Nanobody design against a Microbacteriaceae FHA domain-containing protein

Target sequence: MDANERFLLQFSTGDSYAVRGGGLLGRHPAADPGTTATHLIRVPDAGRSVSKTHLQFGIDDGEFWILDRHSGNGTVLWAPGESPVRCEPGRRYRAPRGSRVEVGEQFFLLD

Starting nanobody, numbered sequentially along the chain: QVQLQESGGGLVQAGGSLRLSCAASGNDSSYIFDGWYRQAPGKEREFVAAIDKRGLTNYADSVKGRFTISRDNAKNTVYLQMNSLKPEDTAVYYCASEFGKYWGQGTQVTVSS

Backbone model:
């Protein structure tokens, strides 16, 4: 499998997901009418700190990006060697491999 | 409101060590520490190290292996242990919280050759 074709999201819940394109993640993610999402990732979250549709992601030119979907508790990006950033809702952020992405009280490691 | 106070800076010879502290106080019960940053004269402020509430750490490449960040949640204090110091580490060191909403006043670290 070509590394540029996929990323692995390893969640704090113990679950892992391989993605090859854009998608949504959250407690109960649902695509907006008329939009196309390749992946819908459900994040188990007993504490309800993760929004129903929390984060959008995609892959452009082999680079993973994230976009906070106006979540209740926000999204924090920890890129390797860089300071943590609270993501501005609606703005795309490039996330290199090795990044940690916090979605509420859960997180995933990007590989 | 959160107030941050750095301490522990000073003058040290190259190869030496210093330990910085960042204490948080305020009338809000929440404290969220982002990390340590530094600014040398004529340069932009740069990231040094961060620690999250669960203890995960991140370091700038220039300090990895020499600096160690740690926290004491009971004291609302974060520490930066700086070993094998180099003249290039000379800077004012700042701590920040709430993703840069609150900053300390800074503590000077000077490493002589």

All structures and binding effects here are computed, not measured, and may be mistaken.

Mutant 1. R54G is predicted to diminish binding sharply against the starting design, our first reference. In CDR2, R54 hydrogen-bonds to the backbone of target E105, despite lying near the like charge of target R100. Glycine removes the side chain and loosens the loop, either of which could matter, but the mutant has no reliable pose to inspect.

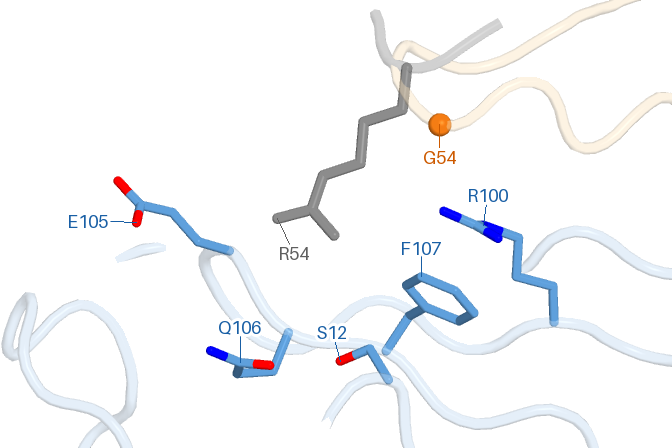
R54G near target R100 and E105, with the old side chain gray, the new one orange and target residues blue. These views use one predicted model apiece and draw its polar contacts as dashes; only those that persist from model to model count as bonds in the text.

Mutant 2. A50S + F99R is strongly disfavored by the calculation. A50 in CDR2 rests on target W78 and P84, while F99 in CDR3 covers target V76, P84, V85 and R86. Polar replacements probably suit this largely hydrophobic surface poorly, although the new pose is uncertain.

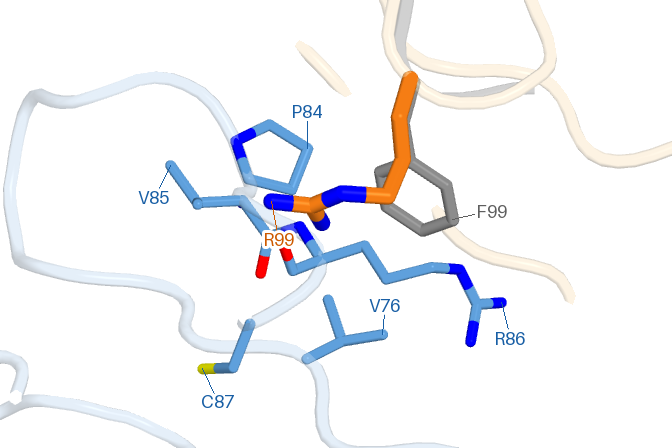
F99R laid onto the reference pose, by target V76, P84 and R86.

Mutant 3. D34R + R54P + F99L gives a large predicted loss. D34 in CDR1 only grazes target P84, whereas R54 and F99 make substantial contacts. The edits reverse a charge, constrain CDR2 and remove a ring, and no dependable pose emerges to separate their effects.

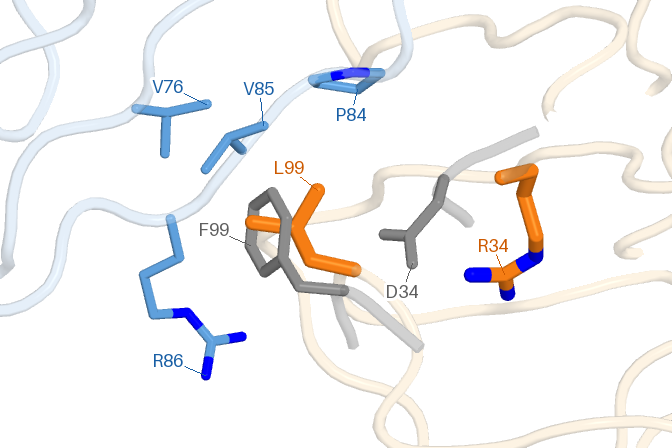
F99L and D34R near target V76, P84 and R86.

Mutant 4. With N58F + F99P, the modelled interface deteriorates badly. N58 in CDR2 lies against target W78 and hydrogen-bonds to the backbone of target A79, G81 and E82. A phenyl ring cannot make those bonds, and proline offers less surface than F99. The mutant's placement is doubtful, and neither edit can be singled out.

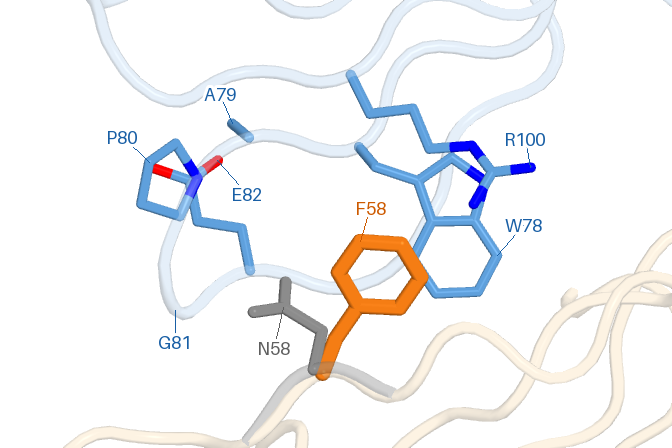
N58F laid onto the reference pose, beside target W78 and the A79–E82 loop.

Mutant 5. A50E + N58D is far inferior by the score and yields no trustworthy pose. Glutamate may push a charge against target W78 and P84, while aspartate lacks the amide with which N58 can donate hydrogen bonds to the target backbone.

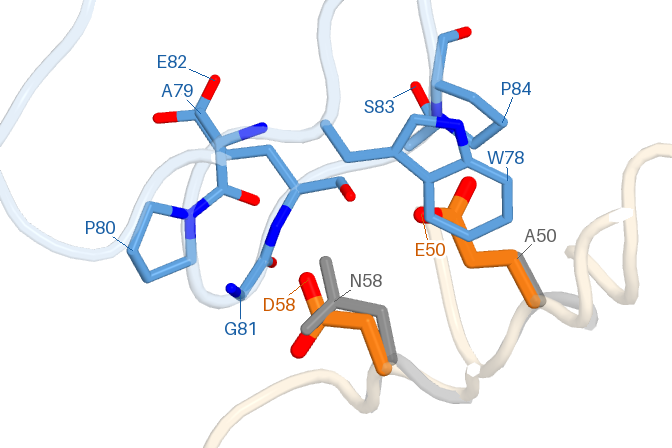
N58D and A50E laid onto the reference pose, near target W78, E82 and P84.

Mutant 6. D52Y + Y59F + F99I is predicted to diminish binding greatly. In CDR2, D52 sits on target W78 and forms a salt bridge with target R100, while Y59 just brushes target G81. Tyrosine gives up that bridge and may be too bulky, but with an unsettled pose and F99 also replaced, the cause is unclear. The starting design remains the reference.

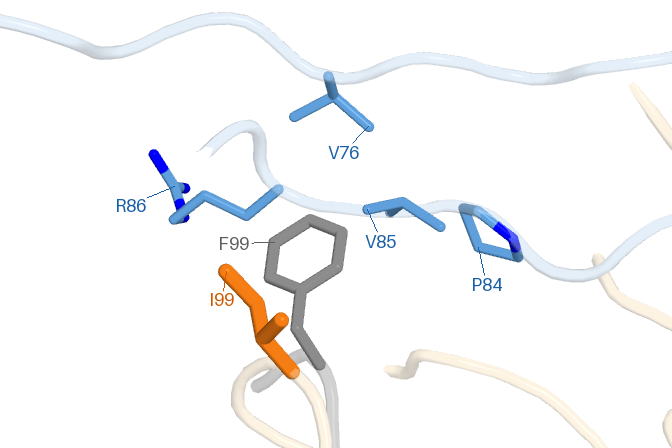
F99I laid onto the reference pose, by target V76, P84 and R86.

Mutant 7. L56F is predicted to boost binding and becomes the reference. In CDR2, leucine packs against target R100, and phenylalanine keeps that contact while also reaching target W78. The broad ring plausibly suits the flat faces of the arginine and tryptophan on these target strands.

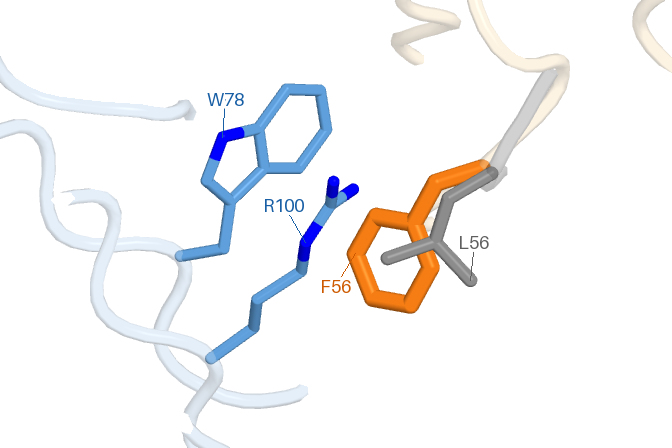
L56F beside target W78 and R100.

Mutant 8. F33I + D52N is superior by the score and is carried forward. Position 33 in CDR1 has no consistent target contact before or after. N52 stays on target W78 and trades the R100 salt bridge for a hydrogen bond to target E102, whose charge was uncomfortably close to D52. That relief may help, though the edits are not tested separately. Binder F99 also shifts from target V85 and R86 toward W78.

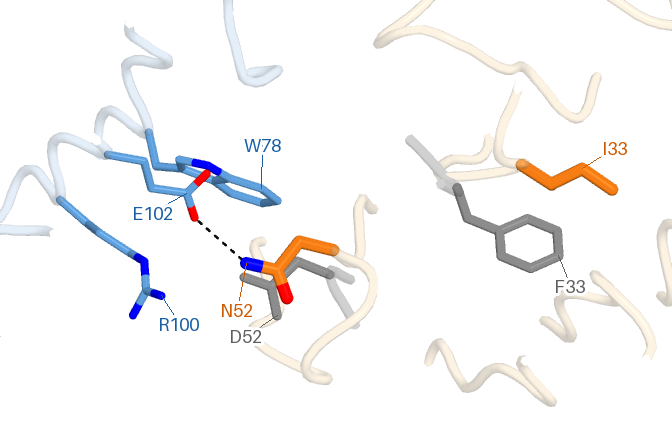
D52N and F33I, with target W78, R100 and E102.

Mutant 9. F56P + Y59F + F99V brings a steep predicted loss. P56 leaves target W78 and scarcely reaches R100, and binder N58 also comes away from W78. V99 keeps target V76 and P84 but swaps W78 for V85, while F59 still skims target G81. The widespread uncovering of W78 is a likely cause.

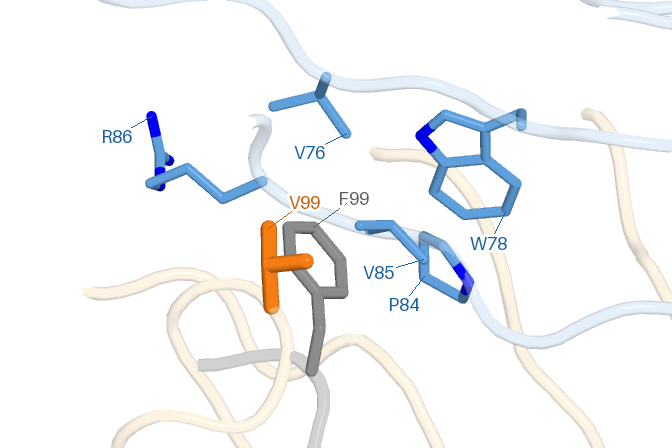
F99V near target V76, W78, P84 and V85.

Mutant 10. I51L + F99I leaves the score essentially unchanged, so the reference stays. Position 51 in CDR2 is marginal to target W78 either way. I99 gives up W78 but covers target V76, P84, V85 and R86, suggesting that a sizeable aliphatic side chain can replace the ring here.

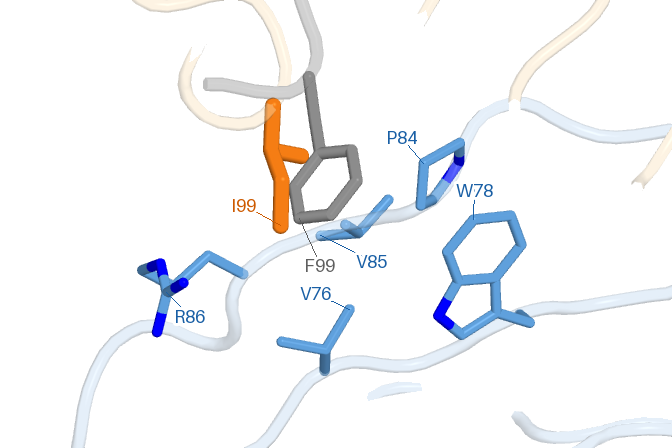
I99 in place of F99, among target V76, W78, P84, V85 and R86.

Mutant 11. The calculation disfavors R54Q + N58T. Q54 loses what is by now only a light touch on target E105. T58 still meets target W78 but drops the backbone hydrogen bonds to A79 and E82, which looks like the more substantial sacrifice.

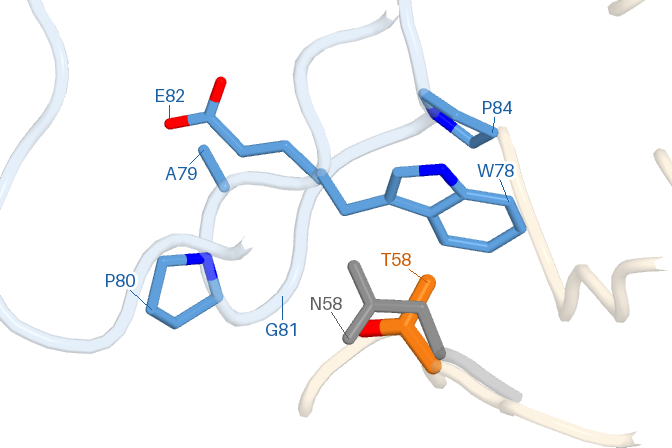
N58T beside target W78, A79 and E82.

Mutant 12. F99T is inferior by the score. The ring's packing on target V76, W78 and P84 gives way to glancing contact with P84 and R86. Threonine seems to leave this hydrophobic patch too bare, and a new hydrogen bond from the binder's T57 backbone to target R100 does not compensate.

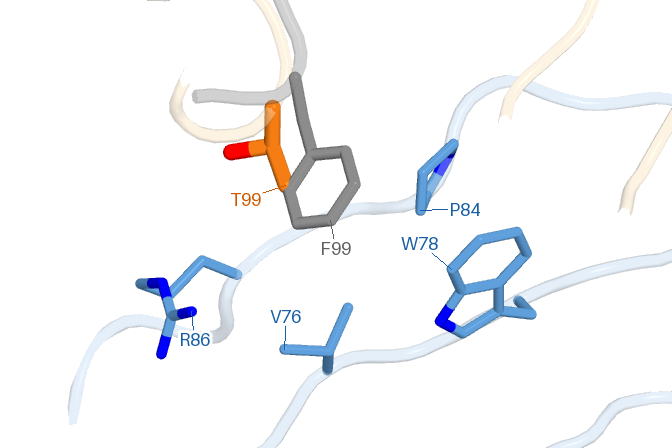
F99T near target V76, W78, P84 and R86.

Mutant 13. With I33F + T57S + F99P, the modelled interface improves, giving a new reference. P99 withdraws to the fringe of target S83, while the restored F33 takes over target V76, W78 and P84. Binder I32 joins it, packing on target V76 and R86, and position 57 stays peripheral to W78. CDR1 thus covers the patch that CDR3 vacates. F33 made no steady contact in the starting design, so the benefit probably depends on the combination.

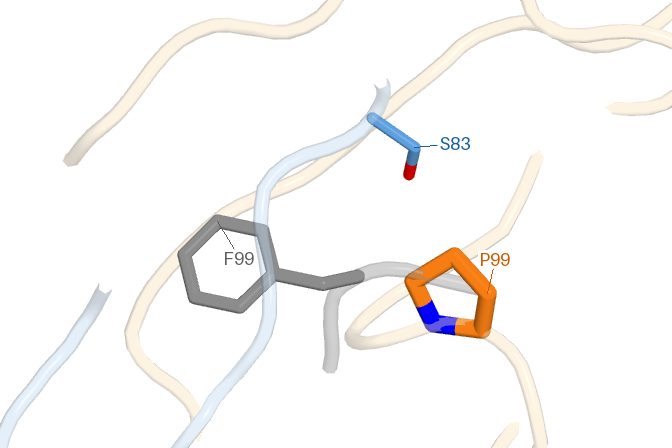
F99P near target S83, with the old binder laid onto the new pose.

Mutant 14. I32L makes no appreciable predicted difference and is not kept. Both isomers pack on target V76 and R86, so this CDR1 position appears indifferent to where the side chain branches.

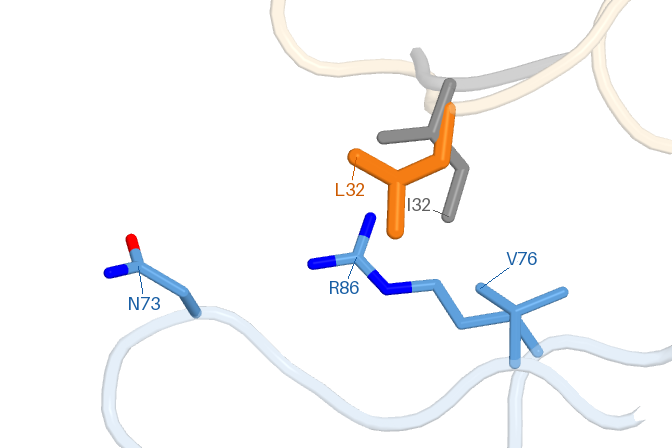
I32L by target N73, V76 and R86.

Mutant 15. N58T alone is predicted to diminish binding. Threonine again keeps target W78 but loses the hydrogen bonds to the A79 and E82 backbone, presumably because it is shorter and has no amide. This edit could therefore account for the loss in mutant 11 without R54Q.

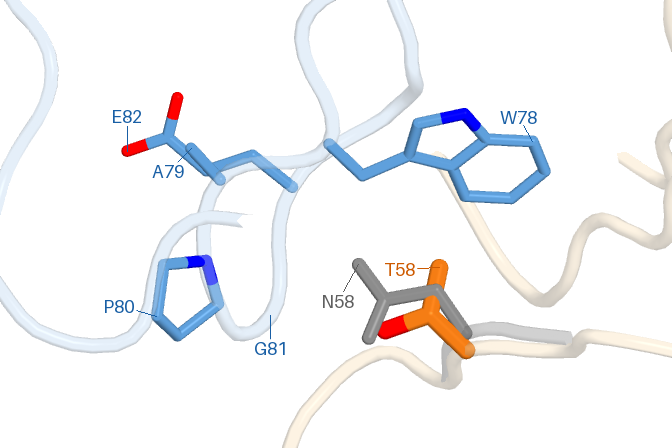
N58T against target W78 and the A79–E82 loop.

Mutant 16. S30R + S57L + Y59Q comes out as a predicted loss. In CDR1, R30 loses serine's faint contact with target R86, while L57 and Q59 remain at the edge of the interface. Binder F33 slips off target V76, and R54 gains a hydrogen bond to the target E105 backbone. These modest shifts do not clearly explain the result.

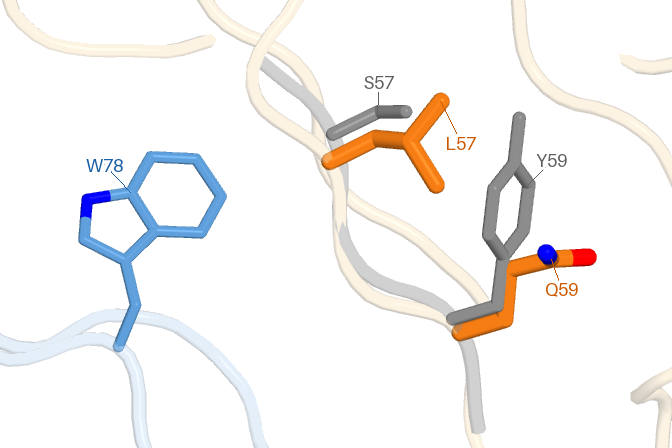
S57L and Y59Q, with target W78.

Mutant 17. The modelled interface deteriorates severely with F33L + Y59W. L33 holds target W78 and P84 but not V76, and binder I32 lets go of target V76 and R86. W59 still only skims target G81. Weaker CDR1 coverage may outweigh the contacts F56 gains with target E102 and F107, though neither edit is isolated.

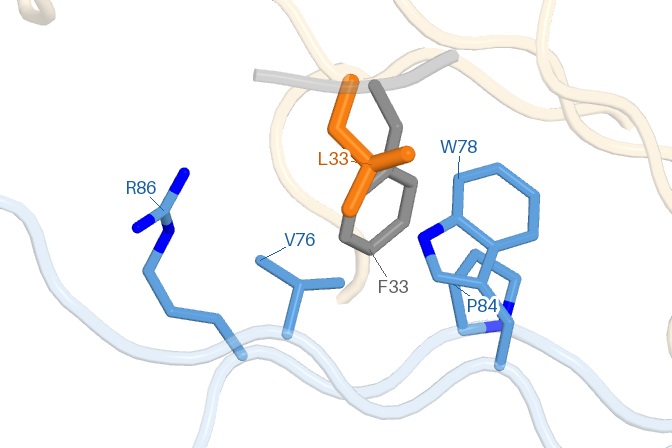
F33L near target V76, W78, P84 and R86.

Mutant 18. S30G is neutral by the score, and the reference stands. Glycine loses the slight touch on target R86, binder I32 leaves target V76, and the salt bridge from binder E98 to R86 disappears. These contacts seem to contribute little.

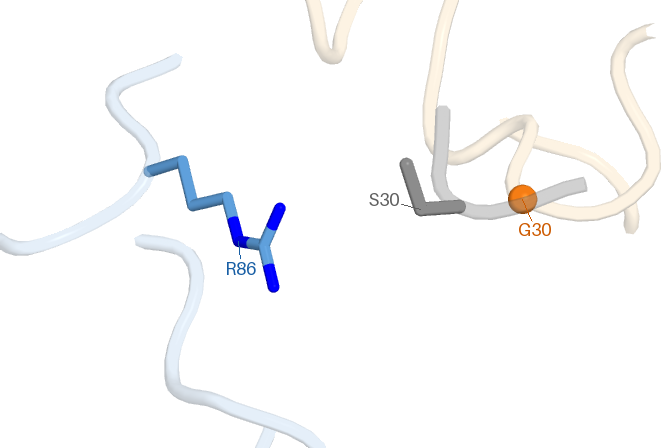
S30G near target R86.

Mutant 19. S30A + R54K + F56M yields neither a predicted gain nor a loss and is not adopted. K54 preserves arginine's salt bridge with target E105 and adds a hydrogen bond to its backbone. M56 spans target W78, R100, E102 and F107, while A30 has no lasting contact. The added contacts may be offset elsewhere, as binder F33 leaves target V76, F47 leaves P84 and E98 leaves R86.

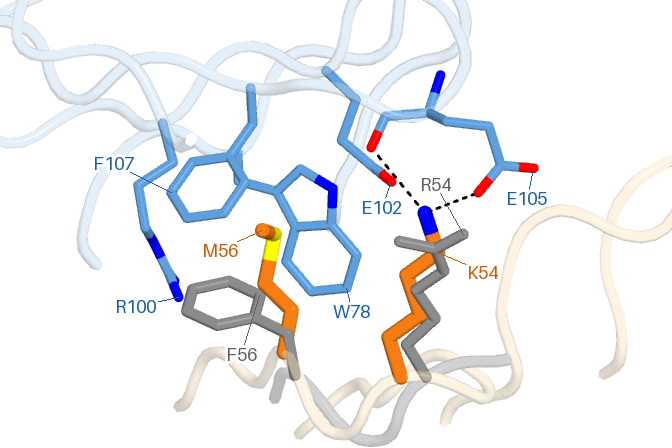
F56M and R54K with target W78, R100, E102, E105 and F107.

The best design is mutant 13, which differs from the start by D52N + L56F + T57S + F99P. It is far superior to the start by the score, and its interface is predicted with confidence.

Final nanobody: QVQLQESGGGLVQAGGSLRLSCAASGNDSSYIFDGWYRQAPGKEREFVAAINKRGFSNYADSVKGRFTISRDNAKNTVYLQMNSLKPEDTAVYYCASEPGKYWGQGTQVTVSS

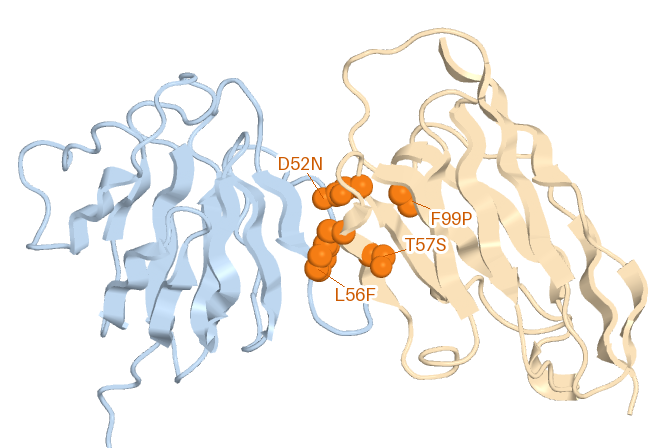
The final complex, with the target pale blue, the binder pale orange and side chains that differ from the start as orange spheres.

The predictions favor a binder that surrounds target W78 and covers neighboring V76 and P84 with hydrophobic side chains. F33 does this alongside isoleucine or leucine at 32 and a small A50. When CDR1 is not engaged, position 99 needs a large hydrophobic residue instead. Framework Y37 and F47 complete the contact along the target's G81–P84 loop.

In CDR2, the predictions favor N58 for hydrogen bonds to the target loop backbone, a neutral amide at 52 beside target E102, and phenylalanine, or possibly methionine, at 56 across target W78 and R100. Arginine or lysine at 54 suits target E105. Avoid replacing N58, putting glycine at 54 or leaving the hydrophobic patch uncovered. Proline in CDR2 and polar residues at 50 also look risky, although they appear only in combination with other edits.